# A helical minibinder against an RNA polymerase alpha C-terminal domain protein

The surface covered by the starting binder was largely helical: an isoleucine beside a cluster of arginines at one end, then a stretch of amide, methionine and histidine side chains leading into a loop. It belonged to an RNA polymerase alpha subunit C-terminal domain-containing protein from Betaproteobacteria.

Target sequence: MSGLCDQITTEREARRKRDQEIVAAWDVGQSYAAIGRAFQMSGDNAKDRIERFHQNKRMHESIDPFVKLTPRTLRLLRGEELTTVEKVVEVYRRNELFSIRNFGTKSLREIETWFPVKPAKSQ

Starting binder, 64 residues forming two helices: MSKEETEAYLNEAFAKFQMELENAYLEFKELGMSEASLKLFKEDVEEAFEEYKQDVAKILKQAA

Structure prediction before any mutation:
């Protein structure tokens, strides 16, 4: 049996899913006006939702990945003068991070979590 | 990290916190501002603040 909190949580999830669909329509090239008609809102409202989504996404992605690391992992990288994203990614791709003294699998998982170590799609 | 880099990251952390609060409030309004939606809003604010404190702590530790 669902309580009142389950009902409001379900409504929140449905609204968030609709916002994802709105953004997807924009990503494939639909205009704000067309999106407004499809989702029964004004073009201005659609625009505001899409801009808010992208601003939010940018903010969650914009903090430097070095600030996401534990102090231990950061010190290990700084000790090797690996102080830029590019240098860390380069060393990772050469499979040389384990050459760093005391750098273990826990530190490696931090790099794989926060750094862009996978090739870009349009390499 | 330089003082300028540290300040920039602190500003980013605060801007993210502000945006999360605005998003939580807009969602609270859309859900009808009921007691049930107020509970969700409060939880969202608490989560945003904990994330902000963690971000600031990490930035300051790495600036040391």

All structures were modeled, and the effects on binding were estimated from them without experimental testing. Each round began from the current lead, initially this starting design.

## Round 1: E30N, I59E and Q62N

These replacements were predicted to diminish binding sharply. Binder E30, on helix 1, had formed a salt bridge with target R49, which neutral asparagine could not keep. Binder I59 and Q62 had no stable target contacts, though a charge at 59 might have disturbed the binder's own packing. The variant had no reliable placement, so both explanations remained inferences.

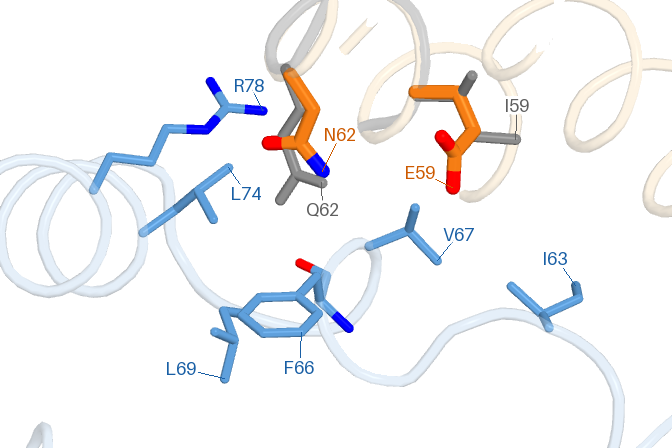
Q62N and I59E overlaid on the earlier pose near target I63, F66 and R78, with old side chains gray, new ones orange and target residues blue. Here and below, any dashes link polar atoms that lie close in one sampled model; a bond that most other predictions lack is treated as absent in the text.

## Round 2: M1Y and S37K

Predicted binding diminished greatly with this pair. The binder's terminal M1 had no lasting partner, whereas S37 on helix 2 lay against target I8. No trustworthy complex emerged, but a long, positive lysine may have suited neither that hydrophobic contact nor the nearby arginines.

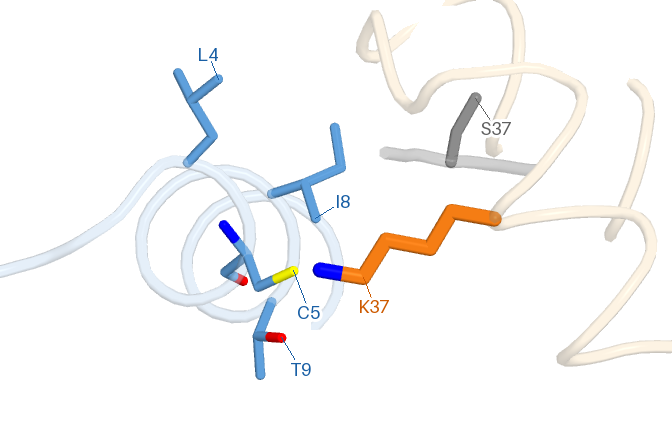
S37K superimposed on the earlier pose, with target L4, C5, I8 and T9.

## Round 3: E12K and E30D

The two changes were predicted to diminish binding. Binder E12 had rested against target S62, and binder E30 had paired with target R49. Aspartate kept the charge at 30 but shortened its reach. With the pose uncertain, that could not be separated from the charge reversal at 12.

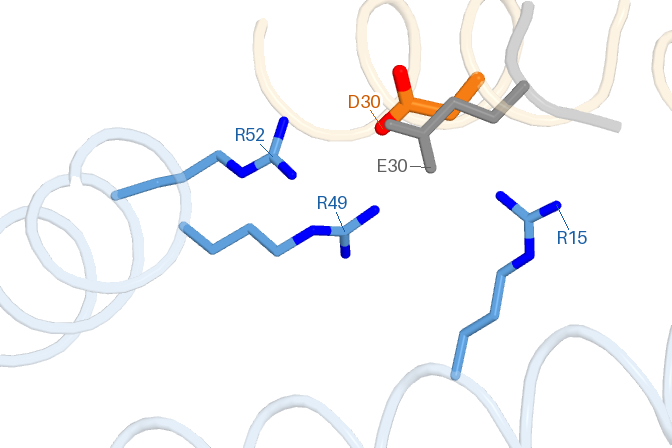
E30D beside target R15, R49 and R52.

## Round 4: E20D, L31D, A36G and L40I

This set diminished predicted binding. Binder L31, A36 and L40 had gathered around target I8, while binder E20 hydrogen-bonded to target H60. Adding a charge to the hydrophobic cluster and removing alanine's methyl group plausibly loosened it, although the new contacts could not be established.

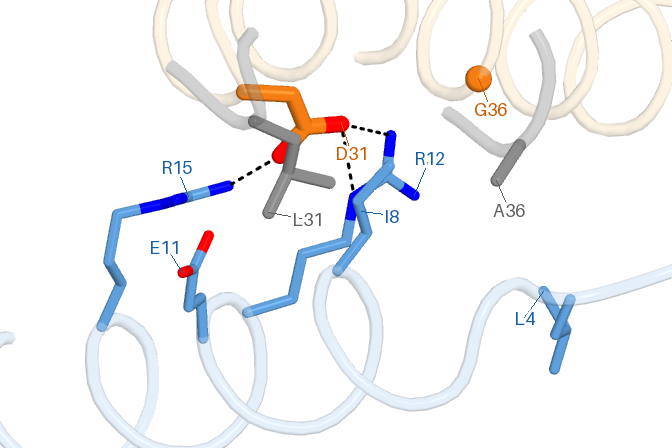
L31D and A36G near target I8, E11 and R12.

## Round 5: L26D, S37L and Q62E

Together these were predicted to diminish binding markedly. Binder L26 had leaned on target R52 and binder S37 on target I8, while binder Q62 had no regular partner. The variant's position was unresolved. Aspartate might seem a natural match for arginine, but leucine may have been using the arginine's hydrocarbon stem.

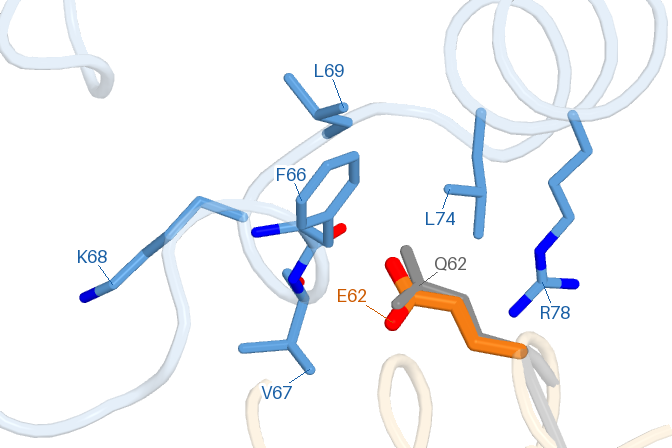
Q62E overlaid on the earlier pose near target F66, K68 and R78.

## Round 6: E30Y, D55V and Q62I

Modeled binding diminished steeply. Tyrosine removed the charge that had paired with target R49, and valine replaced a binder aspartate that only grazed target I63. There was no dependable pose to inspect. Changes at binder E30 had again accompanied a loss, though always alongside other replacements.

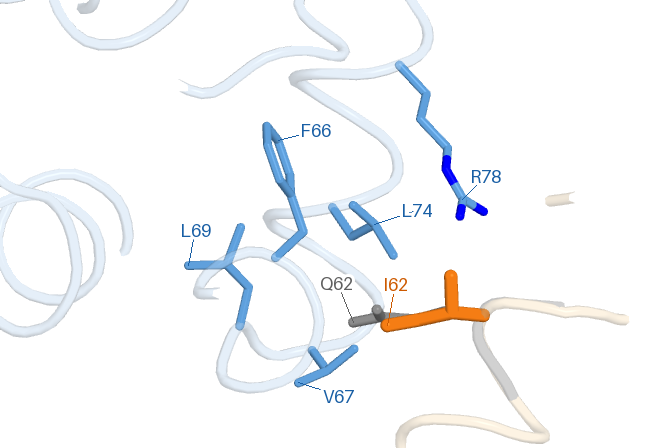
Q62I placed on the earlier pose near target F66, L69 and L74.

## Round 7: K16I and M19N

The pair was predicted to diminish binding severely. In the middle of helix 1, K16 had lain across target M59, H60 and I63, and binder M19 across target Q55, N56 and M59. Shortening both may have stripped away central packing, but the model could not place the variant convincingly.

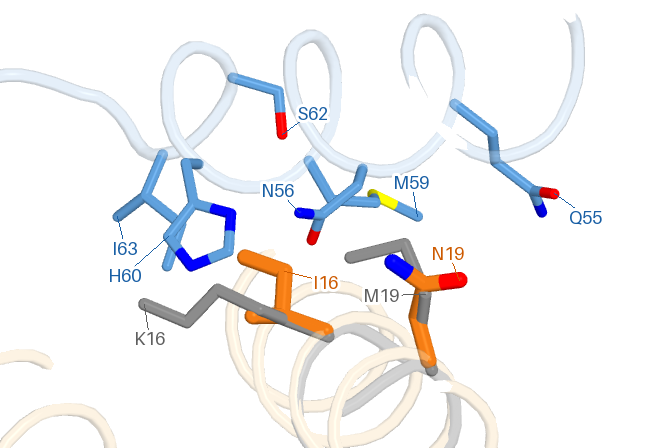
K16I and M19N overlaid on the earlier pose beside target N56, M59, H60 and I63.

## Round 8: K16D, E27L and S37A

Binding was predicted to diminish substantially, leaving the starting design as the current lead. Binder E27 had touched target R12 and formed a salt bridge with target R16. Leucine could not supply that charge, and aspartate at 16 lacked lysine's long packing surface. Without a credible pose, neither could be singled out from S37A, beside target I8.

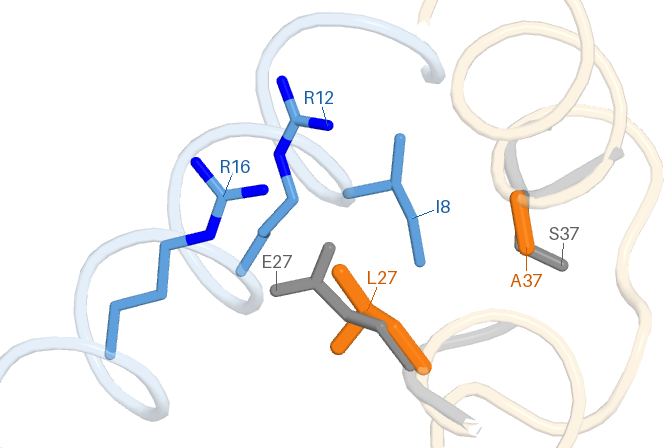
E27L and S37A superimposed on the earlier pose with target I8, R12 and R16.

## Round 9: E12G, Q18E, M19N and Q62K

This combination was predicted to boost binding and became the current lead. Binder N19 hydrogen-bonded to target N56 while staying against target M59. Binder G12 gave up the contact with target S62 and merely brushed target I63; binder E18 and K62 had no consistent partners.

The binder also shifted, bringing its A8 onto target V85, its Y9 onto target I63 and its E27 into a salt bridge with target R12. Removing the side chain at 12 may have allowed that move, though no replacement was isolated. M19N had also appeared in round 7, so its context evidently mattered.

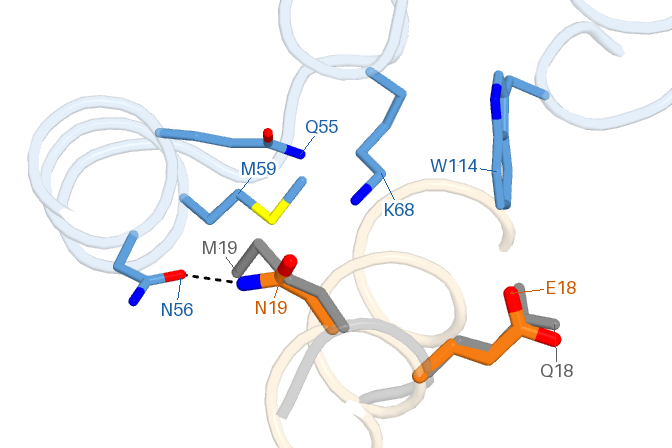
M19N and Q18E near target N56, M59 and K68, with the old binder laid onto the new pose.

## Round 10: E5D, E20D and L31Y

These replacements were predicted to diminish binding considerably. Yet each made a hydrogen bond: binder D5 to the backbone of target E86, D20 to target H60, and Y31 to target R15. Against that, D5 sat close to the like charge of target E86, binder E27 lost its packing with target R12 and its bridge to target R16, and binder A36 left target I8. The added bonds apparently did not repay those costs.

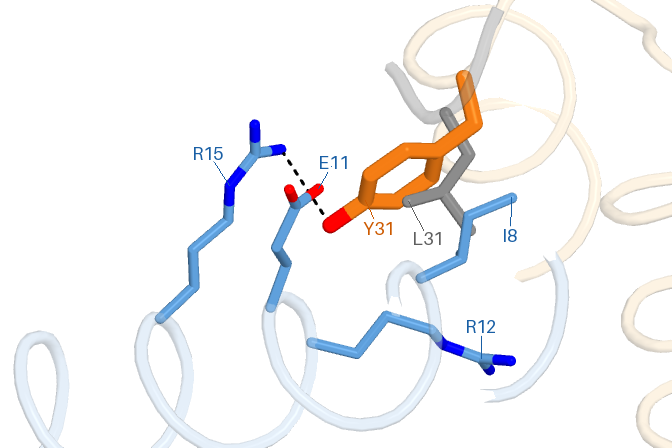
L31Y among target I8, E11, R12 and R15, with the old binder superimposed on the new pose.

## Round 11: E18Q and N23D

Predicted binding diminished sharply. Binder E18 had no persistent contact, whereas binder N23 hydrogen-bonded to target N56. That made N23D the likelier cause, since aspartate lacks asparagine's hydrogen-bond donor, but the complex was too uncertain to confirm it.

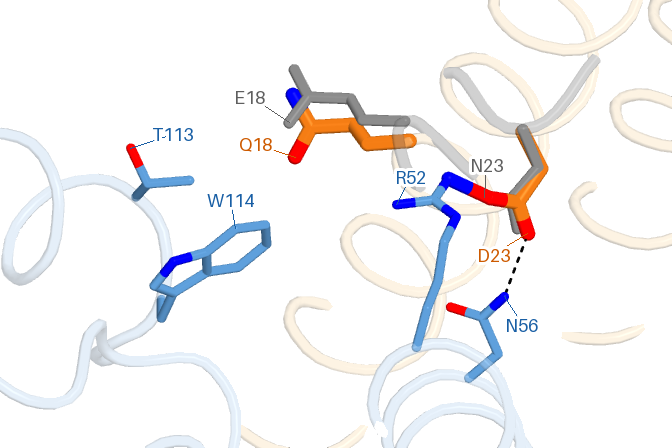
N23D and E18Q near target R52, N56 and W114.

## Round 12: A15L and E27K

The pair was predicted to diminish binding greatly. Binder A15 had fitted against target W114, where leucine may have been too bulky. Binder E27 had bridged to target R12 and R16, so lysine probably turned attraction into repulsion. No convincing bound arrangement was found.

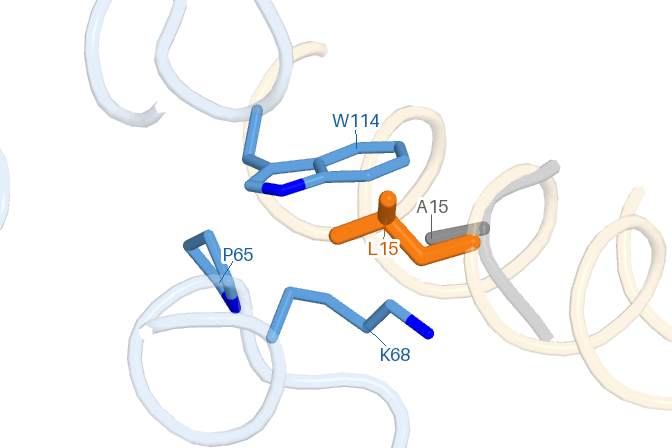
A15L overlaid on the earlier pose beside target P65, K68 and W114.

## Round 13: E7F, N19M and D44Q

These changes boosted predicted binding and were carried forward. Binder F7 lay against target P116 as glutamate had, now offering an aromatic face to the proline ring. Binder M19 traded the hydrogen bond to target N56 for packing across target Q55, N56 and M59. Binder Q44 only skimmed the arginines, and target R12 lost its salt bridges to binder positions 44 and 27. Meanwhile, binder E4, A8 and A15 gained contacts with target V117, F115 and V67, respectively.

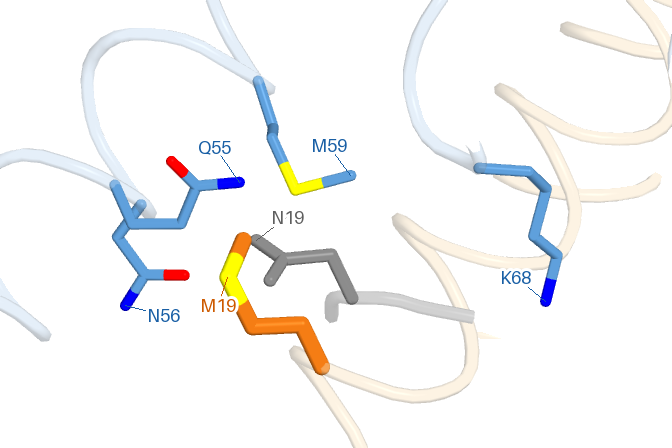
N19M beside target Q55, N56, M59 and K68.

## Round 14: M19N and Q44D

Reverting both positions was predicted to boost binding further, giving a new current lead. Binder N19 hydrogen-bonded to target Q55 and N56, and binder D44 and E27 regained their salt bridges with target R12. This design differed from that of round 9 only by E7F, so the net gain since then belonged to the phenylalanine. The separate contributions of N19 and D44 remained unknown.

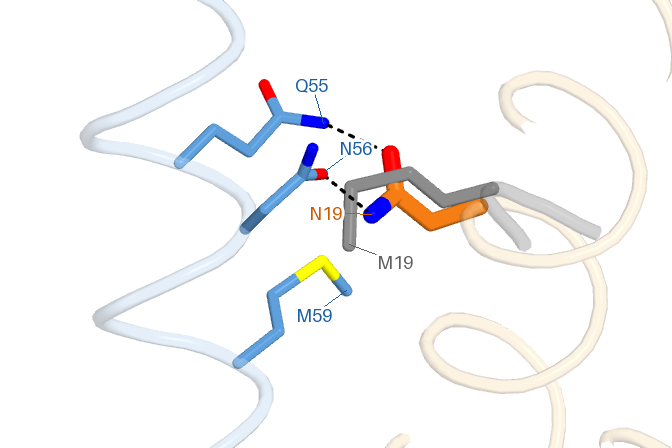
M19N beside target Q55, N56 and M59.

## Round 15: E4D and G12F

Here binding was predicted to diminish markedly. Binder E4 had touched target V89 and paired with target R93; the shorter aspartate held neither. Binder F12 pressed against target S62 and I63, which put bulk beside a loop that glycine had only grazed. The pose shifted, with binder Y9 gaining target D64 and binder E5 leaving target V85 and E86. The ring may have pushed the helix out of its seat.

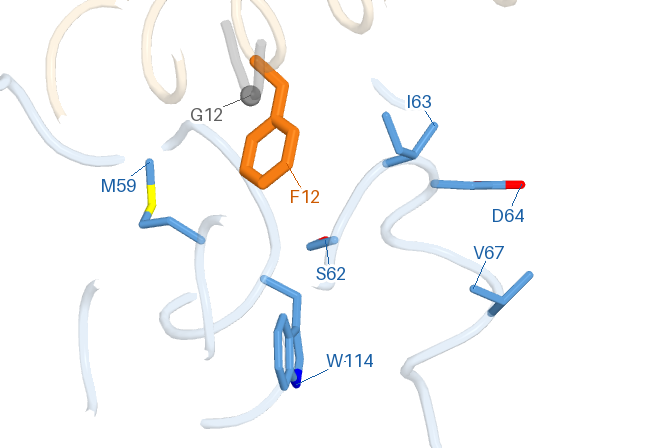
G12F near target S62, I63, D64 and V67.

## Round 16: F7Y and E27I

This pair diminished modeled binding by a wide margin. Isoleucine removed the binder carboxylate between target R12 and R16, while tyrosine added a hydroxyl to the ring that had faced target P116. The lost charge seemed the likelier cause, although the variant could not be positioned reliably.

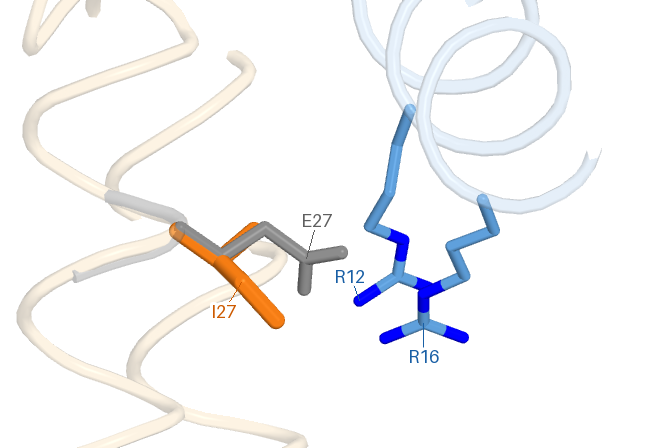
E27I superimposed on the earlier pose with target R12 and R16.

## The final design: E7F, E12G, Q18E, M19N and Q62K

The round 14 design was the best overall, and its replacements were together predicted to boost binding greatly over the start. Its interface was modeled with confidence and included a salt bridge from binder E18 to target K68; binder K62 had no evident role there.

Final sequence: MSKEETFAYLNGAFAKFENELENAYLEFKELGMSEASLKLFKEDVEEAFEEYKQDVAKILKKAA

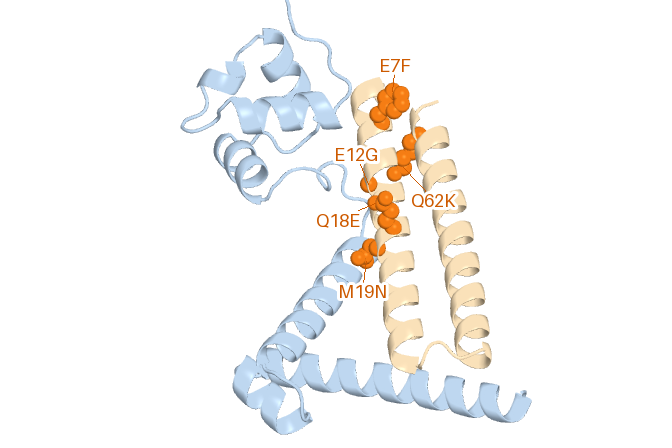
The final complex, with the target pale blue, the binder pale orange and side chains differing from the start as orange spheres.

## What the target wanted from a binder

The predictions favored acidic binder residues facing the target's arginines: E27 toward R12 and R16, D44 toward R12, E30 toward R49 and E4 toward R93. Beside these, the best design kept hydrophobic packing, with binder A36 and L40 on target I8, binder L31 on target E11 and R12, and binder L26 on target R52.

In the center, the models favored neutral amides at binder 19 and 23 facing target N56, and the long binder K16 against target M59. Toward the start of helix 1, they preferred phenylalanine at 7 against target P116, with small residues at binder 8, 12 and 15, where the helix approached the target's loops.

The predictions argued against removing or reversing the charge at binder 27, shortening the glutamates at 4 and 30, charging the leucines at 26 and 31, and adding bulk at 12, 15 or 31. Those cautions all came from combined replacements, so they were less certain than the preference for F7.